Computed Effects of Substitutions in an Antibody Fv against the Clostridial ATP Synthase Epsilon Chain

The target is the ATP synthase epsilon chain from Clostridia, a subunit of the enzyme's rotating central stalk; the sequence studied may be one domain of it. The binder is an antibody Fv, a heavy-chain and a light-chain variable domain. All structures and outcomes below are computed; none is measured.

Target sequence: MTKVGVFVNSFNLKIVTLDGIEYEGDALSVVARTTSGDVCILKNHANYVAPIEVGKIKIKETDKEKVGACAGGFISVLNNNVRIVATTFEFSEDIDTDRANKAKIKAEKRLLEDKNSKMAEIKLKKALLRLEVSQKK

Starting heavy-chain and light-chain sequences: VH: EVQLVESGGGLVQPGGSLRLSCAASGFTISDYWIHWVRQAPGKGLEWIGEINSYDGKANVHEKFKDRFTISVDKAKNSAYLQMNSLRAEDTAVYYCTRFDSGPGFGYYFDVWGQGTLVTVSS VL: DIQLTQSPSSLSASVGDRVTITCRASESIKIFDLNLLQWYQQKPGKAPKLLIYAASSLQSGVPSRFSGSGSGTDFTLTISSLQPEDFATYYCQQQYIGYTFGQGTKLEIK

Here is the predicted structure of the unmutated complex.
């Protein structure tokens, strides 16, 4: 199959955290979790800003898909430029699986001690997300 | 009322040039991408190109990029298709259309002009 | 370019018939769970009109007798009970890579 003479329907995507730029490149699509469910951004998306929750960020590039764990933040679309500002962000290959599993066990233990702990619930959710994302295959 | 109106079509000789206009009303053109699509008599729809009306960056299909140019004038709320070195096979109705997008996976051509006929004949 | 091939190229049918039109893409036009395929209706001398987007979502104001289905490379437009105003040419369109229309399916009265 030849794609000679076909332009790619892409937009510039940048993902930033307090540690700097985590991703910058051309994407065909990005999916993020908002309070109203997943949003899928394509080229030509209208201007848009929304908070994003703890969840996956999925990026489709021309030849590959990437997935990362996002601990919340916001997504903005301005004039065909898409930015995600995240509290933390890690691609699947960068996740420390052992640390994520230890964080899971610790949060589970604290929930056994105090089943109403909101902090332990949040930490468990983040750990489960990181374990899920690390196993993307 | 959201509307696109093409104008500037007509009869032109081979090798000639023609500039088509696409006037938008009922919405601000710079908030959208505008596309050009043509249809030869009795034939199907053929995509020509697009322009981001905010920054004026255009993408034209390789088939046309040496002869056709897309531009926008935000002050006139209008987009344009400049066609050069016209050939008989460029005879078609030319449409401009608005590409709509938003949350929830809505991506489509939602507003079309009525079309303007270009005839390239000796 | 991604090629879209519609079948049949033309079709004769009677009012009240169930009509099925297919569109096959030369490669998958799905990103994640989103199928980047639309269906348009065009009557002679008029601009195309959107019927279906994202393969199966019905545009506002389009009669419920129209429906879309399929995923990946194979898509179907169905008219459950054909009405006199449905005689037209139908086009599928993709936007995964570039923008491509199918060759069209002309639906004629029998």
């Amino acid at each position: 199959m030849t794609k000679v003479g076909v332009f790619v329907n892409s937009f510039n995507l940048k993902i930033v955290t307090l540690d700097g730029i985590e991703y910058e490149g051309d994407a065909l699509s990005v999916v993020a979790r908002t309070t109203s469910g997943d949003v899928c951004i394509l080229k030509n998306h209208a201007n848009y800003v929304a908070p994003i929750e703890v969840g996956k960020i999925k990026i489709k590039e021309t030849d590959k898909e990437k997935v990362g764990a996002c601990a919340g933040g916001f997504i903005s679309v301005l004039n065909n430029n898409v930015r995600i500002v995240a509290t933390t962000f890690e691609f699947s290959e960068d996740i420390d699986t052992d640390r994520a599993n230890k964080a899971k066990i610790k949060a589970e233990k604290r929930l056994l001690e105090d089943k109403n702990s909101k902090m332990a619930e949040i930490k468990l959710k983040k750990a489960l997300l990181r374990l899920e994302v690390s196993q993307k295959k | 009322e959201v509307q696109l109106v093409e104008s500037g079509g007509g009869l032109v000789q081979p090798g000639g040039s023609l500039r088509l206009s696409c006037a938008a009303s009922g919405f601000t053109i710079s908030d959208y991408w505008i596309h050009w699509v043509r249809q030869a008599p009795g034939k199907g729809l053929e995509w020509i190109g697009e322009i981001n009306s905010y920054d004026g960056k255009a993408n034209v299909h390789e088939k046309f990029k040496d002869r056709f140019t897309i531009s926008v004038d935000k002050a006139k709320n209008s987009a344009y298709l400049q066609m050069n070195s016209l050939r008989a096979e460029d005879t078609a109705v030319y449409y401009c259309t608005r590409f709509d997008s938003g949350p929830g996976f809505g991506y489509y051509f939602d507003v079309w002009g009525q079309g303007t006929l270009v005839t390239v004949s000796s | 370019d991604i090629q879209l091939t519609q079948s049949p190229s033309s079709l004769s049918a009677s009012v009240g018939d169930r009509v099925t039109i297919t569109c096959r893409a030369s490669e998958s036009i799905k990103i994640f769970d989103l199928n980047l395929l639309q269906w348009y209706q065009q009557k002679p001398g008029k601009a195309p009109k959107l019927l279906i987007y994202a393969a199966s979502s019905l545009q506002s104001g389009v009669p419920s007798r129209f429906s879309g289905s399929g995923s990946g490379t194979d898509f179907t437009l169905t008219i459950s009970s054909l009405q006199p105003e449905d005689f037209a040419t139908y086009y599928c369109q993709q936007q995964y890579i570039g923008y491509t229309f199918g060759q069209g399916t002309k639906l004629e009265i029998k």

Residues are numbered sequentially along each chain. The target site combines the stretch around Phe7 and Asn9, the strand residues Ser29 and Val31, the segment from Cys40 to Ala46, the strand from Lys58 to Lys60, and the loop at Asn79 and Asn80. It mixes greasy side chains with asparagines, lysines and exposed backbone. In the starting model, the heavy chain covers the Cys40 to Ala46 segment, with heavy-chain Tyr107 bonding to its backbone and heavy-chain Trp33 lying against Asn44. The light chain covers the strands through light-chain Phe32 and reaches Phe7 and Asn9 through its third loop. Each trial modifies the parent sequence, the best design so far.

Trial 1. Following heavy-chain W33F/Y107R/D110E, the binder–target complex shows impaired predicted binding, and the parent sequence stays. In the parent, Trp33 (CDR-H1) contacts target Lys43, Asn44 and Asn80, while Tyr107 (CDR-H3) packs on Leu42 and His45 and hydrogen-bonds to the backbone of Cys40 and Leu42. Asp110 (CDR-H3) has no steady contact. The variant's model is too uncertain to read new contacts. Losing the aromatic, hydrogen-bonding Tyr107 may contribute, but the three substitutions are not separated.

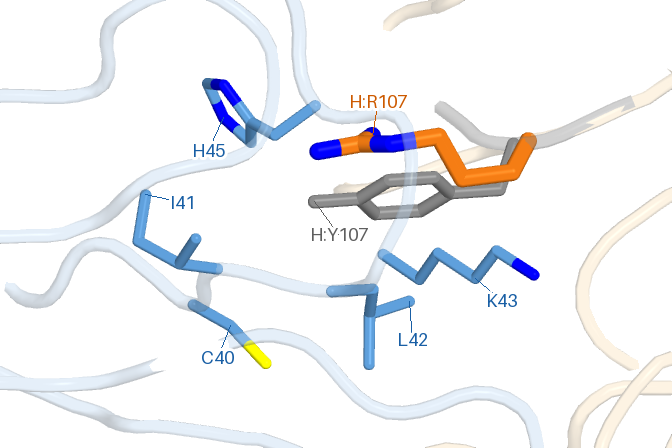
Heavy-chain Y107R, with the old side chain in gray, the new one in orange and target residues Cys40, Leu42, Lys43 and His45 among those in blue. The close-ups each come from a single predicted structure, whose polar contacts are dashed; only those that persist from model to model count as bonds in the text.

Trial 2. Taken together, heavy-chain W33F/H35Y and light-chain I97Q appear to favor binding in the prediction, and all three enter the parent sequence. Phe33 (CDR-H1) keeps only the packing on target Asn44, but neighboring Tyr35 now hydrogen-bonds to that same asparagine, which His35 hardly met. Light-chain Gln97 (CDR-L3) packs on Val6. Contacts from heavy-chain Glu50 to Phe7 and Tyr54 to Asn79 disappear. A polar aromatic residue beside Asn44 plausibly helps, though the gain belongs to the set.

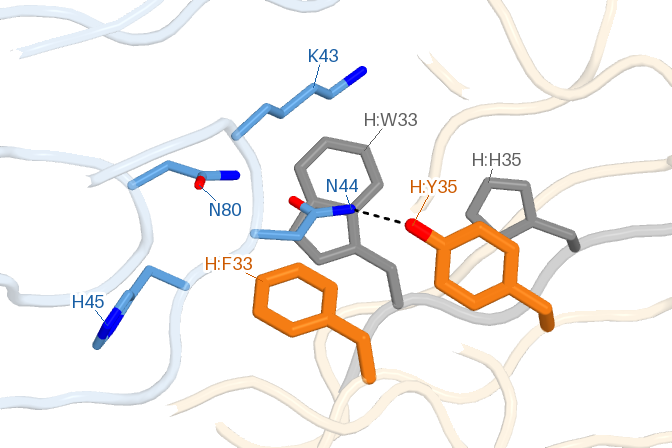
Heavy-chain W33F and H35Y, with target residues Lys43, Asn44, His45 and Asn80.

Trial 3. What the heavy-chain F33L/F99S/G104V variant does to predicted binding, relative to the running best, is reduce it by a wide margin; the parent sequence stays. Phe33 (CDR-H1) and Phe99 (CDR-H3) both pack on target Asn44, and Gly104 (CDR-H3) only grazes Asp38 to Cys40. No reliable model of the variant is available. Replacing two aromatic rings with smaller side chains probably weakens the cover over Asn44, although G104V could also contribute.

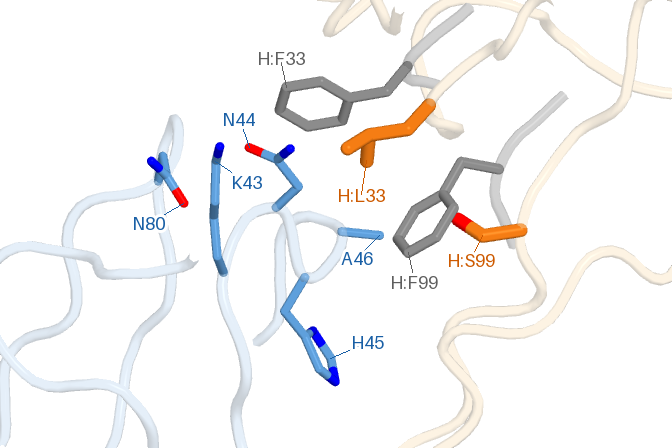
Heavy-chain F33L and F99S, with target residues Lys43, Asn44, His45, Ala46 and Asn80.

Trial 4. The likely effect of heavy-chain S101Q/Y107V with light-chain G98P is that binding gets much weaker, so none is kept. Ser101 (CDR-H3) packs on target His45 and hydrogen-bonds to the backbone of Ala46; Tyr107 bonds to the backbone of Cys40 and Leu42; light-chain Gly98 (CDR-L3) uses its own backbone to bond with Phe7 and Asn9. The new contacts cannot be resolved. Valine's side chain cannot form hydrogen bonds, a likely part of the loss.

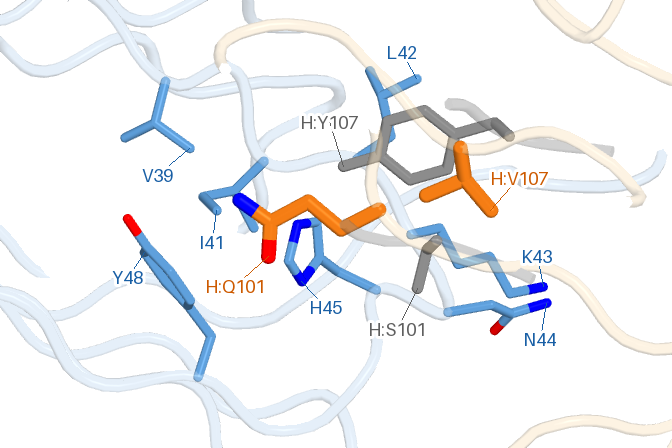
Heavy-chain S101Q and Y107V, with target residues Leu42, Lys43, Asn44, His45 and Tyr48 among those drawn.

Trial 5. For this binder, heavy-chain Y107R is predicted to hinder binding, and the parent sequence stays. Here the substitution stands alone. Arg107 (CDR-H3) still packs on target Leu42 and hydrogen-bonds to the backbone of Lys43, but it gives up His45 and the backbone bonds to Cys40 and Leu42. Pro103 gains Tyr48, while light-chain Gly98 loses its bond with Phe7. A positive charge near Lys43, in place of an aromatic ring, is a plausible cause.

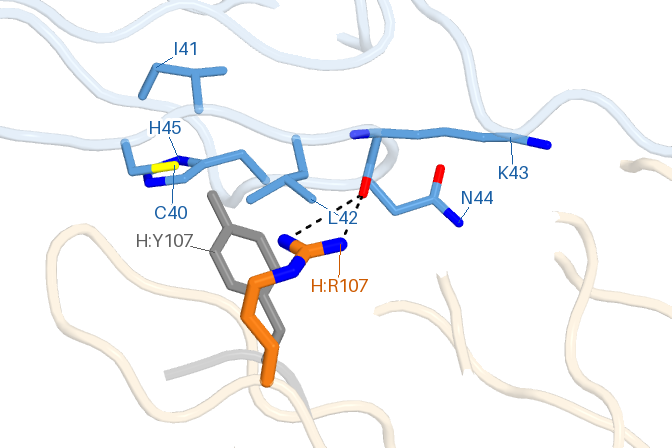
Heavy-chain Y107R in the updated parent, with target residues Cys40, Leu42, Lys43 and His45 among those drawn.

Trial 6. In the variant carrying heavy-chain Y35F and light-chain F32L/L34V, the predicted bond with the target is far weaker than in the running best; nothing is carried forward. Heavy-chain Tyr35 (CDR-H1) hydrogen-bonds to target Asn44. Light-chain Phe32 (CDR-L1) covers Val31, Lys58, Ile59, Lys60 and Glu65, whereas Leu34 makes only slight contact. The variant cannot be modelled with confidence. Loss of the Tyr35 hydroxyl and the Phe32 ring are both credible contributors, and the trial cannot rank them.

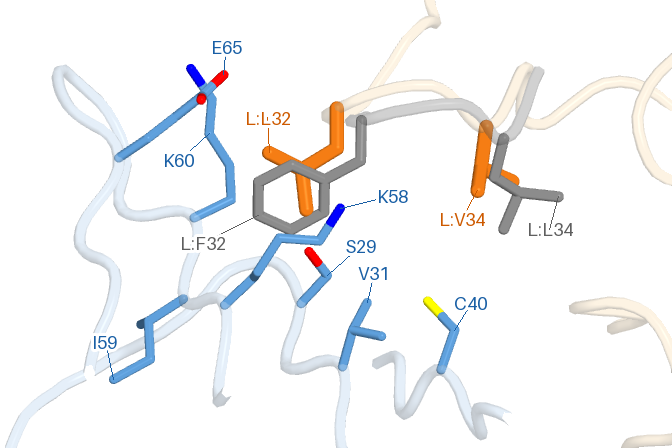
Light-chain F32L and L34V, with target residues Val31, Lys58, Ile59, Lys60 and Glu65 among those drawn.

Trial 7. Following heavy-chain F33Y/Y35L/Y54F, the binder–target complex shows severely impaired predicted binding, and the parent sequence stays. Tyr33 (CDR-H1) packs on target Lys43 and hydrogen-bonds to Asn80 instead of packing on Asn44, and Phe54 (CDR-H2) packs on Asn79. Leu35, however, has no steady contact where Tyr35 bonded to Asn44. New contacts thus accompany a worse result. Replacing a polar side chain with a greasy one beside Asn44 may outweigh them, though the substitutions remain combined.

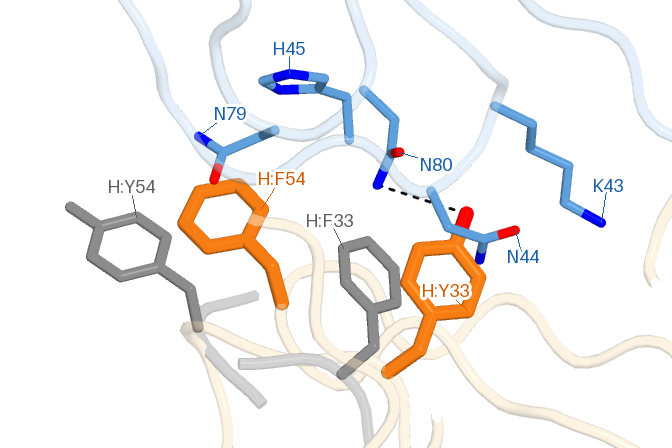
Heavy-chain F33Y and Y54F, with target residues Lys43, Asn44, His45, Asn79 and Asn80.

Trial 8. Taken together, heavy-chain F33I/N52S and light-chain Y96N appear to disfavor binding strongly in the prediction, and the parent sequence stays. Phe33 packs on target Asn44, Asn52 (CDR-H2) hydrogen-bonds to Asn79, and light-chain Tyr96 (CDR-L3) packs on Leu28. The replacements have no dependable modelled position. Two aromatic side chains are lost at once and Asn52 is shortened, so reduced contact is a reasonable inference without a single culprit.

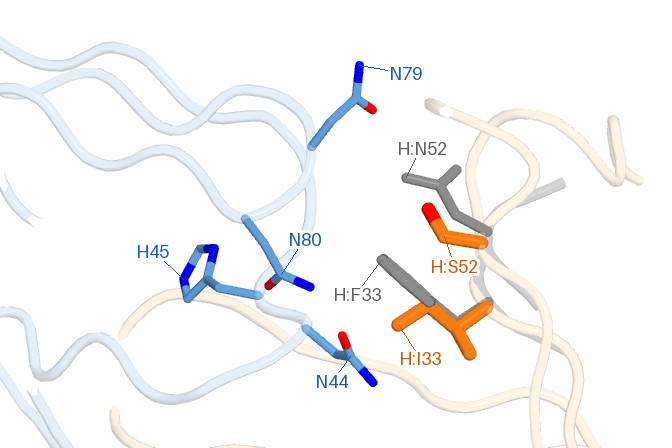
Heavy-chain F33I and N52S, laid onto the earlier design's pose, with target residues Asn44, His45, Asn79 and Asn80.

Trial 9. What the heavy-chain G102Y/P103R/Y107F variant does to predicted binding, relative to the running best, is reduce it greatly; none of it is kept. All three positions lie in CDR-H3. Phe107 still packs on target Cys40, Leu42 and His45 but loses both backbone hydrogen bonds. Arg103 packs on Tyr48, and Tyr102 finds no steady partner. Phenylalanine keeps the ring without the hydroxyl, which suggests that packing alone is insufficient at 107, although the other changes may also matter.

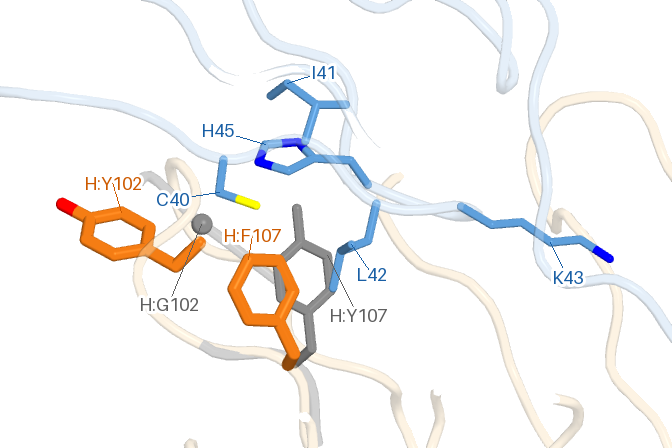
Heavy-chain Y107F and G102Y, with target residues Cys40, Leu42, Lys43 and His45 among those drawn.

Trial 10. The likely effect of heavy-chain F105H is that binding gets stronger, and this single substitution joins the parent sequence. Phe105 (CDR-H3) packs on target Cys40; His105 has no steady contact of its own. Nearby, Pro103 now packs on His45 and Tyr48. The benefit may therefore be indirect, through the rest of the loop, but the contacts do not fully explain it.

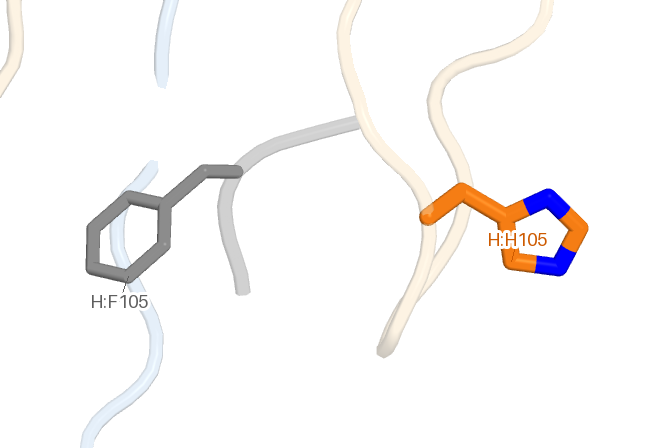
Heavy-chain F105H, with the old binder laid onto the new pose and no target residue close enough to be drawn.

Trial 11. For this binder, heavy-chain Y35H/D100T with light-chain Q97I is predicted to hinder binding severely, and the parent sequence stays. His35 and Ile97 restore the starting residues. His35 only brushes target Asn44, without Tyr35's hydrogen bond, and Ile97 loses the packing on Val6. Asp100 (CDR-H3) has no steady contact before or after. Phe33 gains Lys43 and Asn80, yet Pro103 loses His45. The result fits a need for polar side chains at 35 and 97, without separating them.

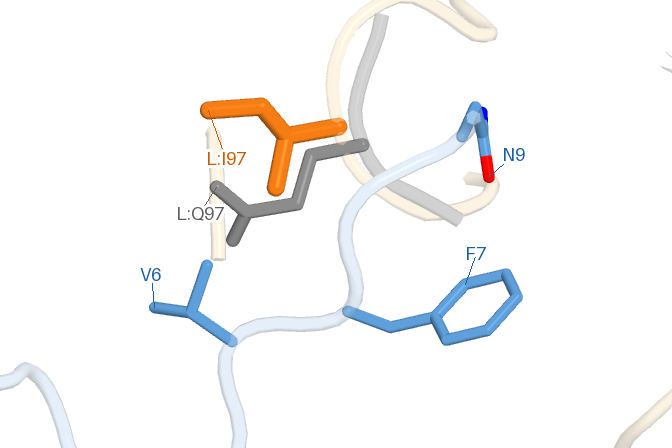
Light-chain Q97I, with target residues Val6, Phe7 and Asn9.

Trial 12. In the heavy-chain N59Q variant, the predicted bond with the target is about as strong as in the running best, and the parent sequence keeps Asn59. This CDR-H2 residue barely reaches target Lys43. Gln59 packs on Phe7 and hydrogen-bonds to Lys43, as a longer polar side chain can. The added contacts bring no predicted gain, and the model does not show why.

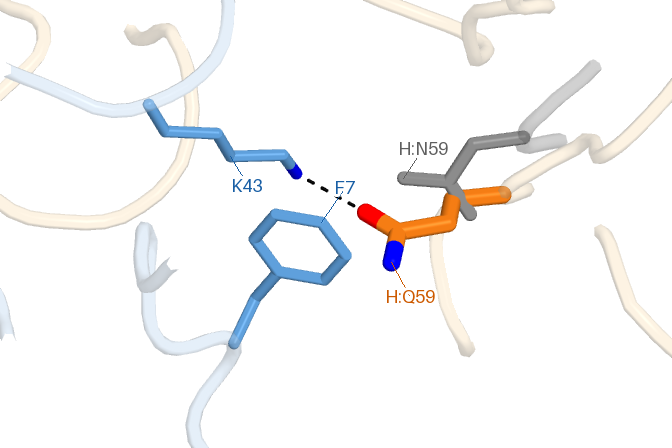
Heavy-chain N59Q, with target residues Phe7 and Lys43.

Trial 13. Following heavy-chain Y107H, the binder–target complex shows impaired predicted binding, and the parent sequence stays. Alone in this trial, His107 still packs on target Leu42 and His45 and hydrogen-bonds to the backbone of Cys40, but the bond to the Leu42 backbone is gone. Pro103 also loses His45, and light-chain Gly98 loses its bond with Phe7. Histidine is polar and aromatic but smaller than tyrosine, so it probably replaces it only in part.

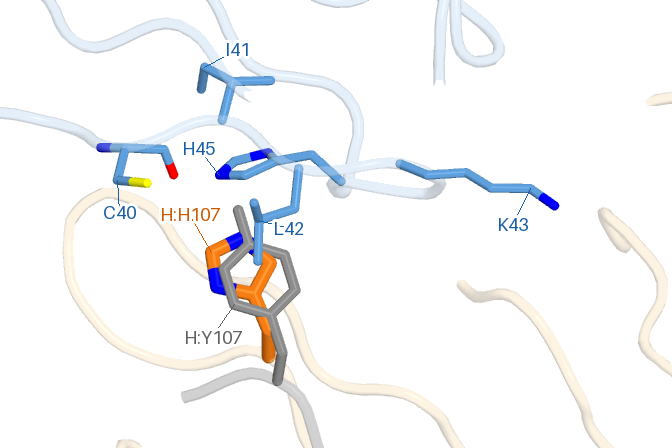
Heavy-chain Y107H, with target residues Cys40, Leu42, Lys43 and His45 among those drawn.

Trial 14. Taken together, heavy-chain P103R and light-chain Y96D/Y99F appear to disfavor binding in the prediction, and the parent sequence stays. Arg103 keeps target Tyr48 but loses His45. Asp96 bonds to Asn9 through its own backbone, while Phe99 (CDR-L3) loses the packing on Asn9. The whole pose shifts: heavy-chain Gly104 gains backbone bonds, but Glu50 loses its salt bridge with Lys43. The altered charges may disturb the fit; no single change can be blamed.

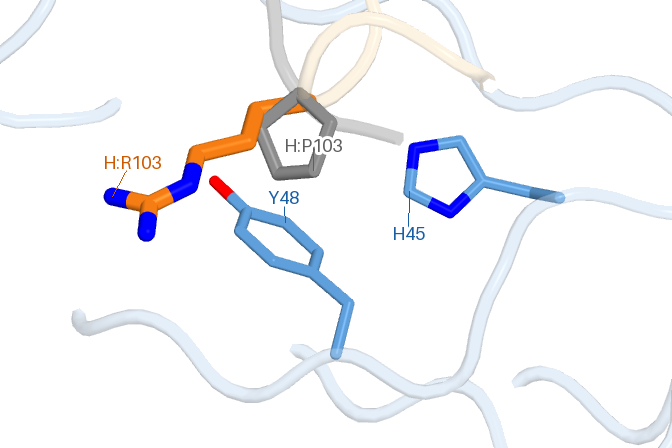
Heavy-chain P103R, with target residues His45 and Tyr48.

Trial 15. What the variant with heavy-chain Y35R and light-chain I31F/L36Y does to predicted binding, relative to the running best, is reduce it drastically; none of it is adopted. Tyr35 hydrogen-bonds to target Asn44, light-chain Ile31 (CDR-L1) packs on Leu28 and Lys60, and Leu36 (CDR-L1) packs on Leu42. The replacements' contacts are not modelled reliably. All three side chains become larger, so crowding is possible, as is the arginine's charge.

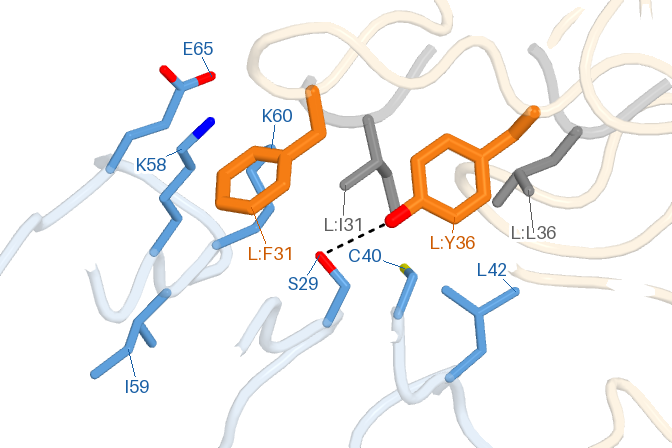
Light-chain I31F and L36Y, with target residues Leu42, Lys58, Ile59 and Lys60 among those drawn.

Trial 16. The likely effect of heavy-chain G102F with light-chain G98H is that binding gets stronger, and both enter the parent sequence. Phe102 (CDR-H3) packs on target Ala46, which glycine only grazes. His98 (CDR-L3) adds a side-chain hydrogen bond to the backbone of Val6 and keeps its own backbone bond to Asn9, though the one with Phe7 goes. Glu50 again loses its salt bridge with Lys43. Side chains where glycines offered none plausibly add contact; their shares are unknown.

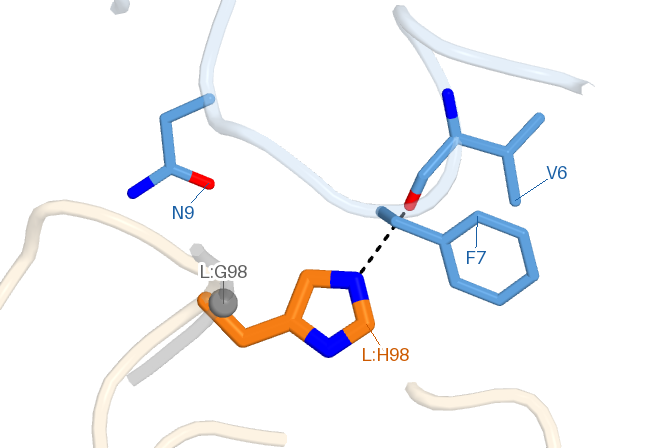
Light-chain G98H, with target residues Val6, Phe7 and Asn9.

Trial 17. For this binder, heavy-chain Y35L/P103L/Y107V is predicted to hinder binding severely, and the parent sequence stays. Tyr35 bonds to target Asn44, Pro103 packs on His45 and Tyr48, and Tyr107 bonds to the backbone of Cys40 and Leu42. The variant yields no trustworthy model. Leucine and valine side chains cannot form hydrogen bonds, so losing both tyrosines is a likely, though unseparated, cause.

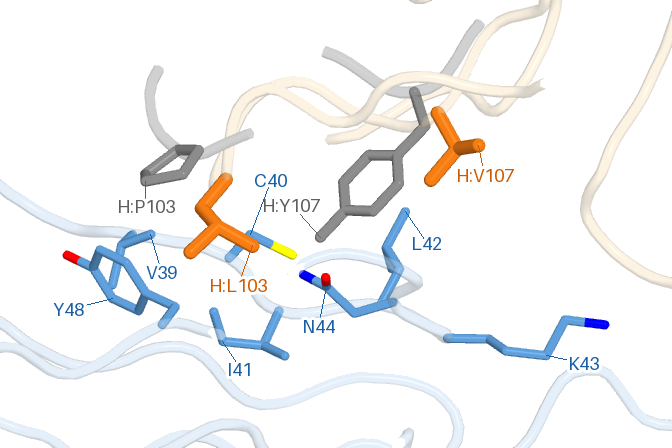
Heavy-chain Y107V and P103L, with target residues Cys40, Leu42, Asn44 and Tyr48 among those drawn.

The best design overall is the one from trial 16, predicted to bind far better than the start. It carries heavy-chain W33F/H35Y/G102F/F105H and light-chain I97Q/G98H.

Final heavy-chain and light-chain sequences: VH: EVQLVESGGGLVQPGGSLRLSCAASGFTISDYFIYWVRQAPGKGLEWIGEINSYDGKANVHEKFKDRFTISVDKAKNSAYLQMNSLRAEDTAVYYCTRFDSFPGHGYYFDVWGQGTLVTVSS VL: DIQLTQSPSSLSASVGDRVTITCRASESIKIFDLNLLQWYQQKPGKAPKLLIYAASSLQSGVPSRFSGSGSGTDFTLTISSLQPEDFATYYCQQQYQHYTFGQGTKLEIK

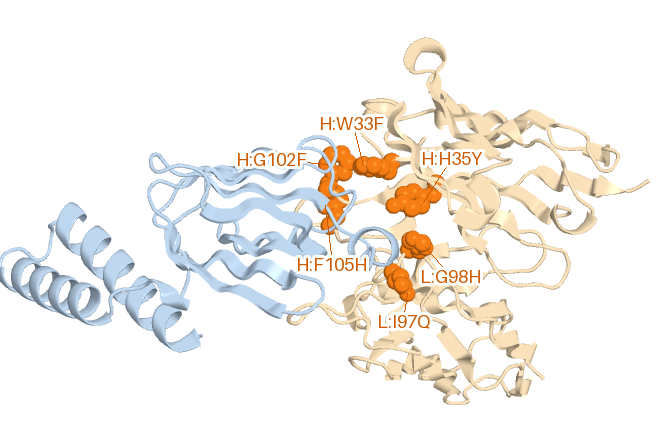
The whole final complex, with the target in pale blue, the binder in pale orange and the side chains that differ from the start as orange spheres.

The predictions favor a binder that pairs aromatic packing with hydrogen bonds to the Cys40 to Ala46 segment of the target. The clearest case is heavy-chain 107, which wants tyrosine: arginine and histidine are each worse alone, and phenylalanine and valine appear only in much worse combinations. Heavy-chain 35 also seems to want tyrosine, facing Asn44; every replacement tried there accompanies a large loss, but never alone. Phenylalanine suits heavy-chain 33 and 99, and proline suits 103, again on combined evidence. Histidine at 105 is favored over phenylalanine by a direct test, while 59 accepts asparagine or glutamine.

On the light chain, Phe32 covers the strand residues from Val31 to Glu65, and Ile31 and Leu36 add greasy contact with Leu28 and Leu42. Glutamine at 97 and histidine at 98 belong to favored sets and bond to the backbone near Phe7. The predictions advise against exchanging the contacting aromatics for small or aliphatic side chains, and against placing arginine at heavy-chain 107. They also caution against counting contacts alone: N59Q adds some without benefit, and the best design lacks the Glu50 salt bridge to Lys43.